The surface this antibody fragment covered on its target, a BrnT family toxin from Betaproteobacteria, ran from a loop near the N-terminus, across a turn between two strands, to the C-terminal helix.

Target sequence: MAAALEWDSAVIWPDTRRQYGEPRMAAIGYIGLRLYYVVFVDRAESRRVISLRKANQREVKRYAEA

Starting design: VH: QVQLQESGPGLVKPSETLSLTCTVSGGSVSTSYALWGWIRQPPGKGLEWIGSILHTGIAFYNPSLKSRVTISVDTSKNQFSLKMNSMTAADTAVYYCARTETRRSGTSGYSRLFFIEYWGQGTLVTVSS VL: QSALTQPPSVSGAPGQRVAISCTGSSAKKVLGKNIHWYQQLPRTAPKLLIYGRDKRASGVPDRFSGSQSGTSASLVITGLQPEDEADYFCQSLLILDDALVFGTGTKVTVL

Predicted starting complex, target first:
Amino acid sequence: MAAALEWDSAVIWPDTRRQYGEPRMAAIGYIGLRLYYVVFVDRAESRRVISLRKANQREVKRYAEA
Amino acid sequence: QVQLQESGPGLVKPSETLSLTCTVSGGSVSTSYALWGWIRQPPGKGLEWIGSILHTGIAFYNPSLKSRVTISVDTSKNQFSLKMNSMTAADTAVYYCARTETRRSGTSGYSRLFFIEYWGQGTLVTVSS
Amino acid sequence: QSALTQPPSVSGAPGQRVAISCTGSSAKKVLGKNIHWYQQLPRTAPKLLIYGRDKRASGVPDRFSGSQSGTSASLVITGLQPEDEADYFCQSLLILDDALVFGTGTKVTVL
């Protein structure tokens, strides 16, 4: 599922809503016609997806307004 | 040049299932940044999007039709298909297969385009006893 | 009711300018930022005319132009010619519904 996300058109920002042991990033991006919300961590040569869910209405509006 | 061709029966009896196939030539159904879709047009009326599918099998449907529509893809045959159950006279229409582009080169990071550049010629499906 | 409303018809004499509006019509629907336009000549499949608000598809004459402000868009044909007599549809994405949507359609008549 996460491999199908269109990362090059995603809106990405630091996830600062909680304190984490390592820096986490948030993204909103398309899989097909649907926007997903993703939390991930970038490491040296890899991206580890922590969570993936359908974007909610507020997040959809954030993507549309960004 | 990518070309799309619909095939299937032109006549379907009420309550039966419509089955249409779109054959893709001049390109691959596995192309990234594309959705493969179906659009219909009742005679003398407007265009209605039915649904679209990624080559991975992830599909999206018009909410008003979702309960009776299935779109599938067969990458080995370079084809995608529509099945629509419980056909009625109101489903009489020209059915088009189409390829929706999700982006252009040099993409803005904030919005996708989702336009339909490639259309089949259309096939009339009549629902009649 | 379609989320995108167009006038049912517009007309003009050869050489004149016609404009076709496409208006988002539902507060409960969230439309994508970009509206696209299609021309459908009689008994043919639709053809992409304008994409991304204002960009002409390959082979489309520059007498066709698009513009957009918010969820309202306009297709303008200048120097109207007899071969422009066709149906015209706008199209966008309903973001919350994960669905493509077409406008109600406009018939252009050349007088």
């Amino acid at each position: 599922m996460a491999a199908a996300l269109e990362w090059d058109s995603a809106v990405i920002w630091p996830d600062t809503r909680r304190q984490y042991g390592e820096p986490r990033m948030a993204a909103i991006g398309y899989i097909g016609l649907r926007l997903y919300y993703v939390v991930f961590v970038d490491r040296a040569e890899s991206r580890r997806v922590i969570s993936l869910r359908k974007a909610n209405q507020r997040e959809v509006k954030r993507y549309a307004e960004a | 040049q990518v070309q799309l061709q619909e095939s299937g029966p032109g006549l379907v009896k009420p309550s039966e299932t419509l089955s249409l196939t779109c054959t893709v030539s001049g390109g691959s159904v596995s192309t990234s940044y594309a959705l493969w879709g179906w659009i219909r047009q009742p005679p003398g009326k407007g265009l209605e999007w039915i649904g679209s599918i990624l080559h991975t099998g992830i599909a999206f449907y018009n909410p008003s039709l979702k309960s009776r529509v299935t779109i599938s893809v067969d990458t080995s045959k370079n084809q995608f298909s529509l099945k629509m159950n419980s056909m009625t006279a109101a489903d009489t229409a020209v059915y088009y297969c189409a390829r929706t582009e999700t982006r252009r080169s040099g993409t803005s990071g904030y919005s996708r385009l989702f336009f339909i550049e490639y259309w089949g010629q259309g096939t009339l499906v009549t629902v009649s006893s | 009711q379609s989320a995108l409303t167009q006038p049912p018809s517009v007309s003009g004499a050869p050489g004149q300018r016609v404009a076709i509006s496409c208006t988002g019509s539902s507060a409960k629907k969230v439309l994508g930022k970009n509206i696209h336009w299609y021309q459908q000549l009689p008994r043919t499949a639709p053809k992409l005319l304008i994409y991304g608000r204002d960009k002409r598809a390959s082979g489309v004459p520059d007498r066709f132009s698009g513009s957009q402000s918010g969820t309202s868009a306009s297709l303008v044909i200048t120097g109207l010619q007899p071969e422009d007599e066709a149906d015209y549809f706008c199209q966008s994405l309903l973001i919350l519904d994960d669905a493509l949507v077409f406008g109600t359609g406009t018939k252009v008549t050349v007088l």

Every structure and every effect on binding described here was computed, not measured. Binder residues are tagged HC (heavy chain) or LC (light chain), untagged residues belong to the target, and numbering runs sequentially along each chain.

At the start, the target's Leu33 sat among HC Leu35, Trp49, Phe60 and Phe114 and LC Leu93 and Leu100. Beside this greasy cluster, LC Asp98 formed a salt bridge with Arg34. HC Arg112 paired with Glu6 on one flank, and LC Lys33 hydrogen-bonded to the backbone of Ala64 and Ala66 on the other.

The first step combined HC Leu35Ser, HC Phe60Tyr and LC Lys33Tyr, which were predicted to impair binding. The variant had no reliable pose, so its contacts were unknown. Two swaps added polarity around Leu33 and the third removed the amine that had reached the C-terminal backbone, so any could have been responsible. The starting design stayed.

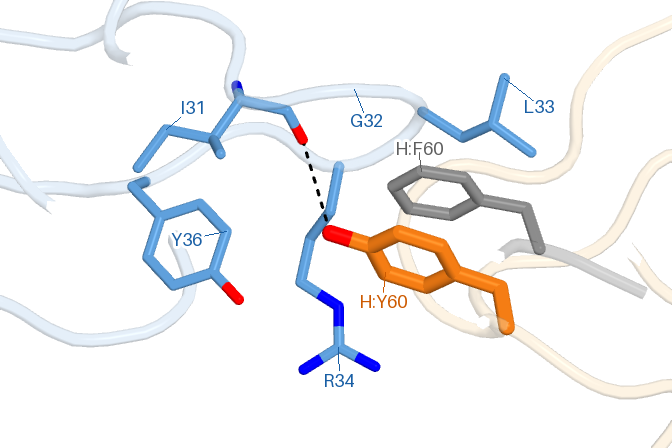
HC Phe60Tyr beside Gly32, Leu33 and Arg34, with the old side chain in gray, the new one in orange and target residues in blue. Dashes in these pictures mark polar contacts in a single prediction; a bond that most other predictions lack is treated as absent in the text.

With HC Arg104Tyr and HC Phe115Arg in the sequence, predicted affinity was higher. Both sit in CDR-H3, and neither had held a steady contact. HC Tyr104 now lay against Asp8 and Ser9 and hydrogen-bonded to their backbone, while HC Arg115 stayed off the target. Elsewhere, contacts with Tyr63, Ala64 and Leu35 appeared, and those with Val11 and Ala66 and the Glu6 salt bridge were lost. The tyrosine, able both to pack and to hydrogen-bond, seemed the likelier contributor, but was never tested alone. This became the running best.

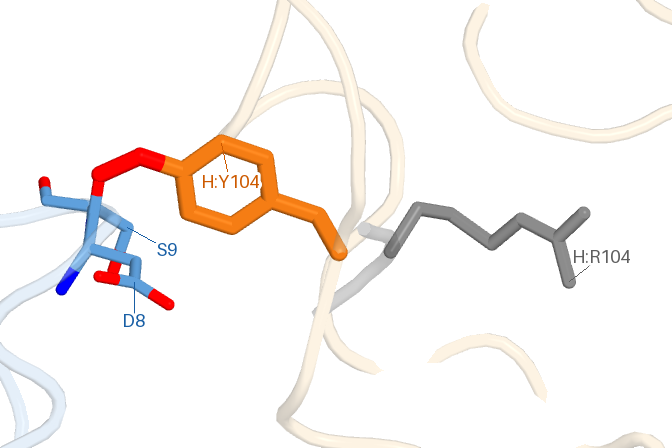
HC Arg104Tyr near Asp8 and Ser9, with the old binder laid onto the new pose.

The modelled interaction of the LC Lys33Arg and LC Asn34Tyr variant lost strength against the running best. In CDR-L1, the arginine extended the backbone hydrogen bonding from Ala66 to Tyr63 and Ala64, the tyrosine made no lasting contact, and LC Leu31 came off Ala64. The extra hydrogen bonds did not deliver a better design, and the pair was dropped.

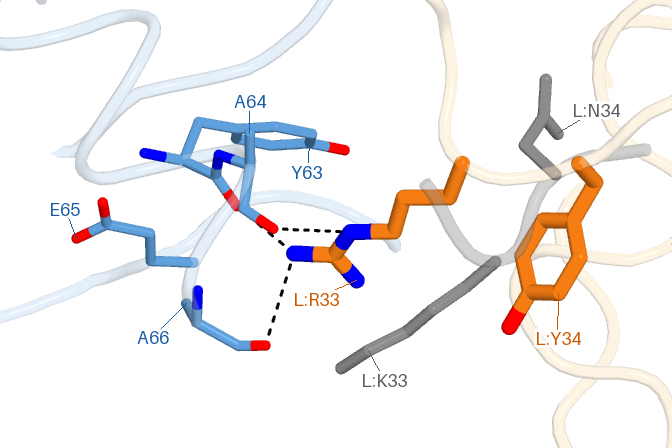
LC Lys33Arg and LC Asn34Tyr, shown with Tyr63, Ala64 and Ala66.

Swapped into the running best, HC Tyr104Phe, HC Phe114Tyr and LC Asp98Ser sharply impaired predicted binding, leaving no dependable pose. Together they stripped the hydroxyl from the ring at Asp8 and Ser9, added one beside Tyr30 and Leu33, and removed the charge facing Arg34. Their shares of the loss could not be separated.

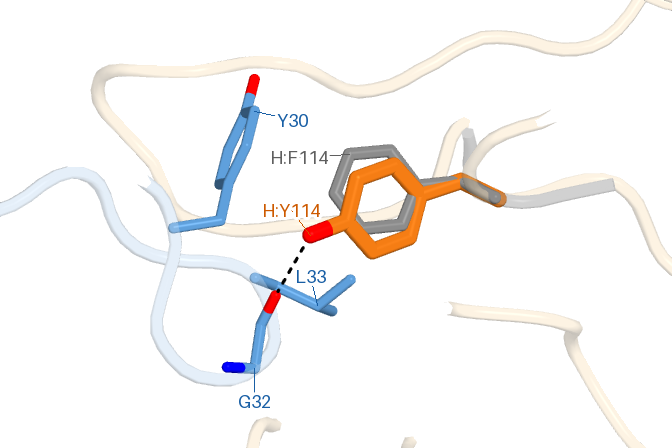
HC Phe114Tyr beside Tyr30, Gly32 and Leu33.

Once LC Ile95Val and LC Asp98Phe were in CDR-L3, expected affinity was far lower, and the binder could not be placed with confidence. Valine shortened a side chain that had rested on the target's Leu35 and Val60. Phenylalanine could not form the Arg34 salt bridge, plausibly the greater cost.

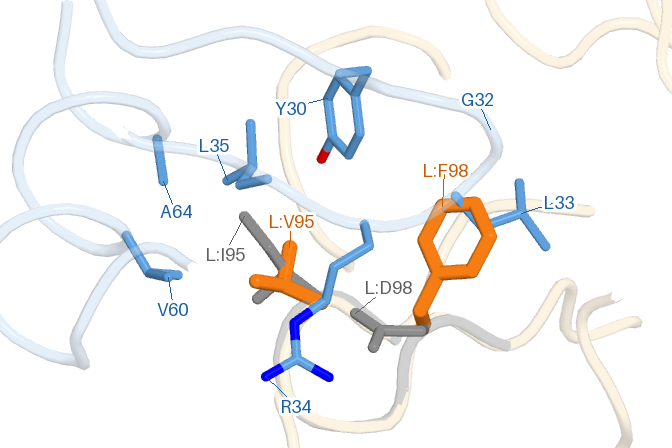
LC Ile95Val and LC Asp98Phe near Arg34, Leu35 and Val60, with the variant laid onto the earlier pose.

The variant with HC Phe114Tyr, LC Lys33Arg and LC Leu93Pro lost much of its predicted strength, and its pose was uncertain. HC Phe114 and LC Leu93 had both leaned on Tyr30 and Leu33. A proline there would offer less reach and might also have bent CDR-L3.

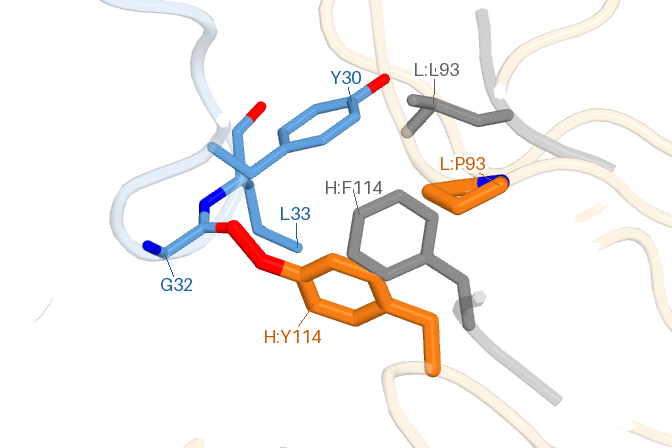
HC Phe114Tyr and LC Leu93Pro around Tyr30 and Leu33.

Introducing HC Gly109Phe and LC Leu100Ile was predicted to weaken binding, again without a trustworthy pose. The glycine had no steady target contact but may have given CDR-H3 useful flexibility. The leucine had touched Leu33, where isoleucine's earlier branch might have fitted less well.

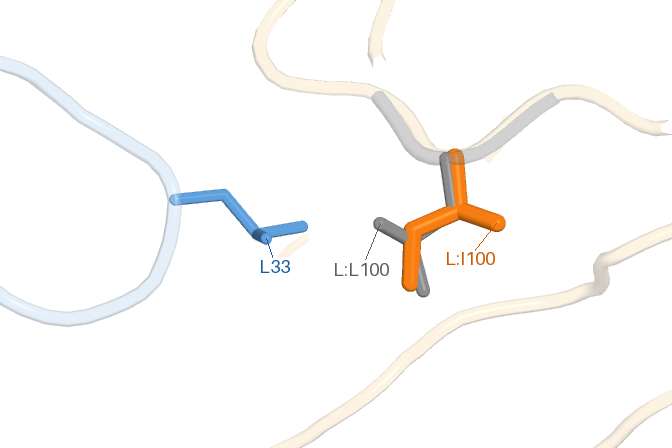
LC Leu100Ile next to Leu33.

With HC Tyr33Asp and LC Leu96Ile, computed affinity was lower. The tyrosine in CDR-H1 had only grazed Glu6, and the aspartate made no steady contact, perhaps repelled by that acidic loop. The isoleucine kept a faint touch on Val60 but not on Gln57. Nearby, LC Lys33 met Tyr63, while HC Tyr110 left it and LC Leu31 left Ala64.

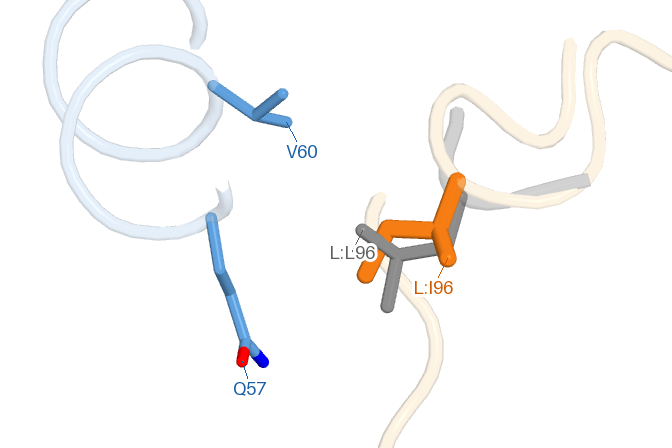
LC Leu96Ile beside Gln57 and Val60.

The HC Ile58Val and HC Leu113Gly variant also lost strength in the prediction. Neither residue at HC 58 engaged the target. Glycine gave up the leucine's packing on Tyr30, and the same two contacts with Tyr63 and Ala64 disappeared, suggesting that the leucine helped support this particular pose.

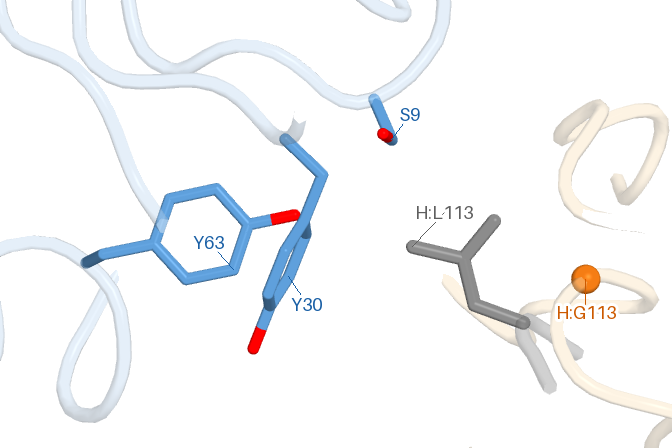
HC Leu113Gly with Ser9, Tyr30 and Tyr63.

Swapping in LC Leu93Arg and LC Asp98Asn severely impaired modelled binding and left the pose unresolved. Arginine put a charge where leucine had met Tyr30 and Leu33, and asparagine kept aspartate's shape without its charge. Every variant that neutralized LC 98 had fared much worse, though always alongside other swaps.

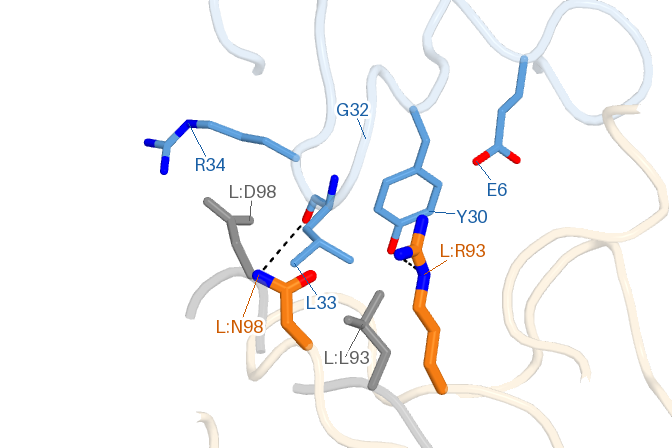
LC Leu93Arg and LC Asp98Asn facing Tyr30, Leu33 and Arg34.

Once HC Phe114Asp and LC Asn34Tyr were in place, predicted affinity rose. The aspartate gave up the ring's contacts with Tyr30 and Leu33, and neither new residue held the target. Instead, the pose shifted. Asp8 gained a hydrogen bond from HC Tyr33, a salt bridge from HC Arg103 and packing from HC Tyr110, while HC Tyr104 left Asp8 and Ser9 and HC Phe60 left Arg34. The benefit seemed indirect, and the ring at HC 114 was evidently dispensable. Both swaps were carried forward.

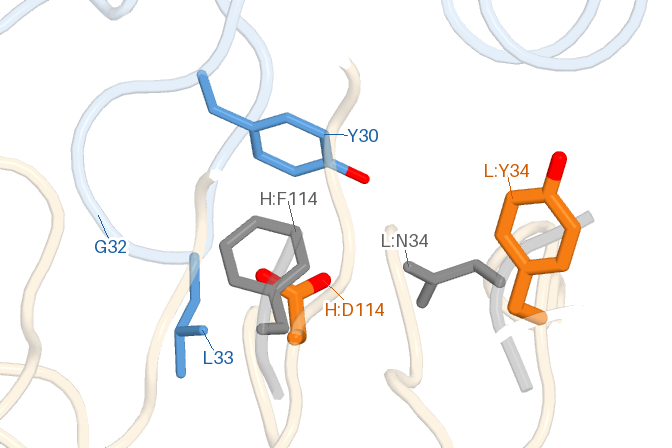
HC Phe114Asp and LC Asn34Tyr, shown with Tyr30, Gly32 and Leu33.

The modelled interaction with HC Tyr33His and HC Tyr110Arg was much weaker than the new running best. Histidine only brushed Glu6 and Asp8, losing the hydrogen bond, and arginine merely skimmed Asp8, Ser9 and Tyr63. Close tyrosine packing apparently suited this loop better than simply adding positive charge.

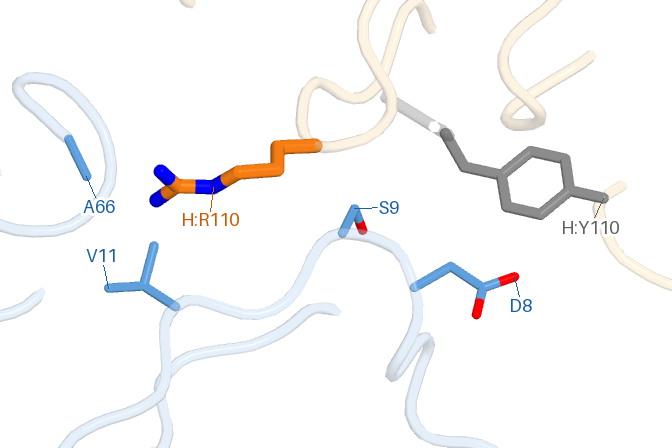
HC Tyr110Arg near Asp8 and Ser9, with the old binder laid onto the new pose.

Added to the running best, HC Leu35Phe and LC Ile95Ala greatly reduced predicted binding. The phenylalanine kept Leu33 but lost Gly32, and the alanine touched the target's Leu35 instead of Val60. Small gains at Glu6 and Ala64 came with a lost contact at Met1. Both positions may have needed a medium-sized aliphatic side chain.

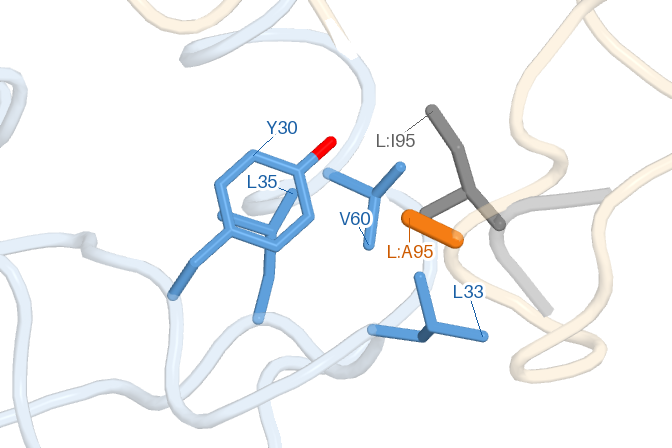
LC Ile95Ala near the target's Leu35 and Val60.

With HC Ser111Tyr, HC Leu113Ser and LC Lys33Arg, expected affinity was higher. HC 111 grazed Ser9 both before and after. HC Leu113 no longer touched Tyr30 in the shifted pose, which may be why shrinking it was now tolerated. The arginine hydrogen-bonded to the backbone of Ala64 as well as Ala66, but it had also appeared in two losing variants and could not take sole credit. All three joined the running best.

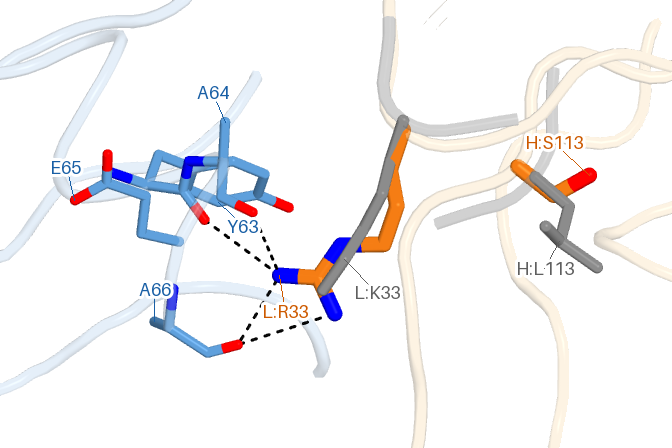
LC Lys33Arg and HC Leu113Ser, shown with Tyr63, Ala64 and Ala66.

The HC Thr102Ser and LC Asp98Glu variant roughly kept the predicted strength of the running best. Serine preserved threonine's hydrogen bond to Glu6, and the longer glutamate held Arg34 while also reaching Lys54. Contacts with Val60 and Lys61 appeared, but LC Arg33 lost its bond to Ala64. The pair was not adopted.

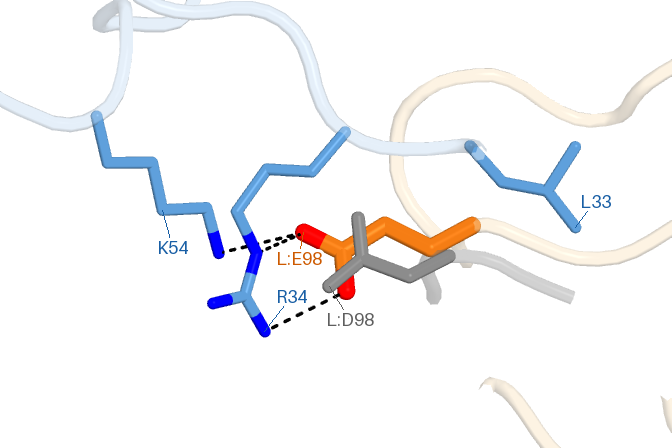
LC Asp98Glu with Leu33, Arg34 and Lys54.

Swapped in together, HC Gly106Phe, LC Lys29Ser and LC Asp98Glu left computed binding about the same. The first two positions stayed clear of the target, and glutamate again bridged Arg34 and Lys54. Keeping the charge seemed to matter more than side-chain length, and the running best stood.

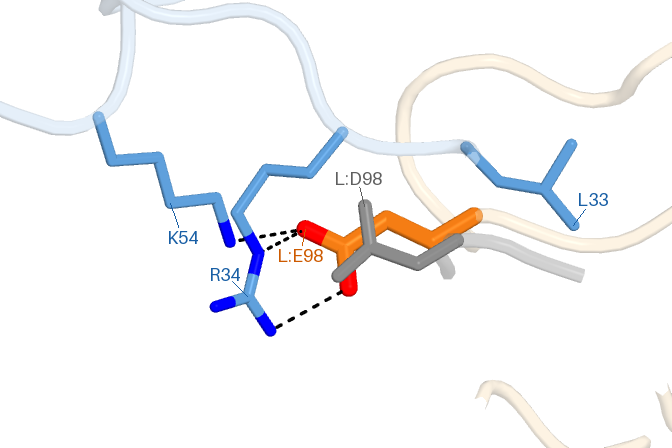
LC Asp98Glu beside Arg34 and Lys54.

The best design overall carried HC Arg104Tyr, Ser111Tyr, Leu113Ser, Phe114Asp and Phe115Arg, with LC Lys33Arg and Asn34Tyr. It was predicted to bind far better than the start, with moderate confidence in its interface.

Final design: VH: QVQLQESGPGLVKPSETLSLTCTVSGGSVSTSYALWGWIRQPPGKGLEWIGSILHTGIAFYNPSLKSRVTISVDTSKNQFSLKMNSMTAADTAVYYCARTETRYSGTSGYYRSDRIEYWGQGTLVTVSS VL: QSALTQPPSVSGAPGQRVAISCTGSSAKKVLGRYIHWYQQLPRTAPKLLIYGRDKRASGVPDRFSGSQSGTSASLVITGLQPEDEADYFCQSLLILDDALVFGTGTKVTVL

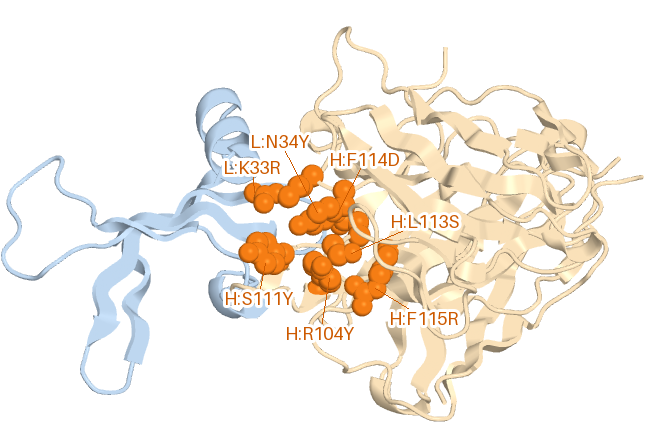
The whole final complex, with the target in pale blue, the binder in pale orange and side chains that differ from the start as orange spheres.

For this target, the predictions favored a hydrophobic cradle for Leu33, built from HC Leu35, Trp49 and Phe60 and LC Leu93 and Leu100, with an acid at LC 98 facing Arg34. On the acidic loop they favored tyrosines at HC 33 and 110, a small hydroxyl side chain at HC 102, and arginines at HC 103 and 112 to pair with Asp8 and Glu6. At the C-terminal end they favored LC Ile95 against Val60 and a long basic donor at LC 33 for the exposed backbone. With the caveat that swaps always came in groups, they argued against neutralizing LC 98, replacing those two tyrosines, shrinking LC 95, or reshaping the leucines around Leu33.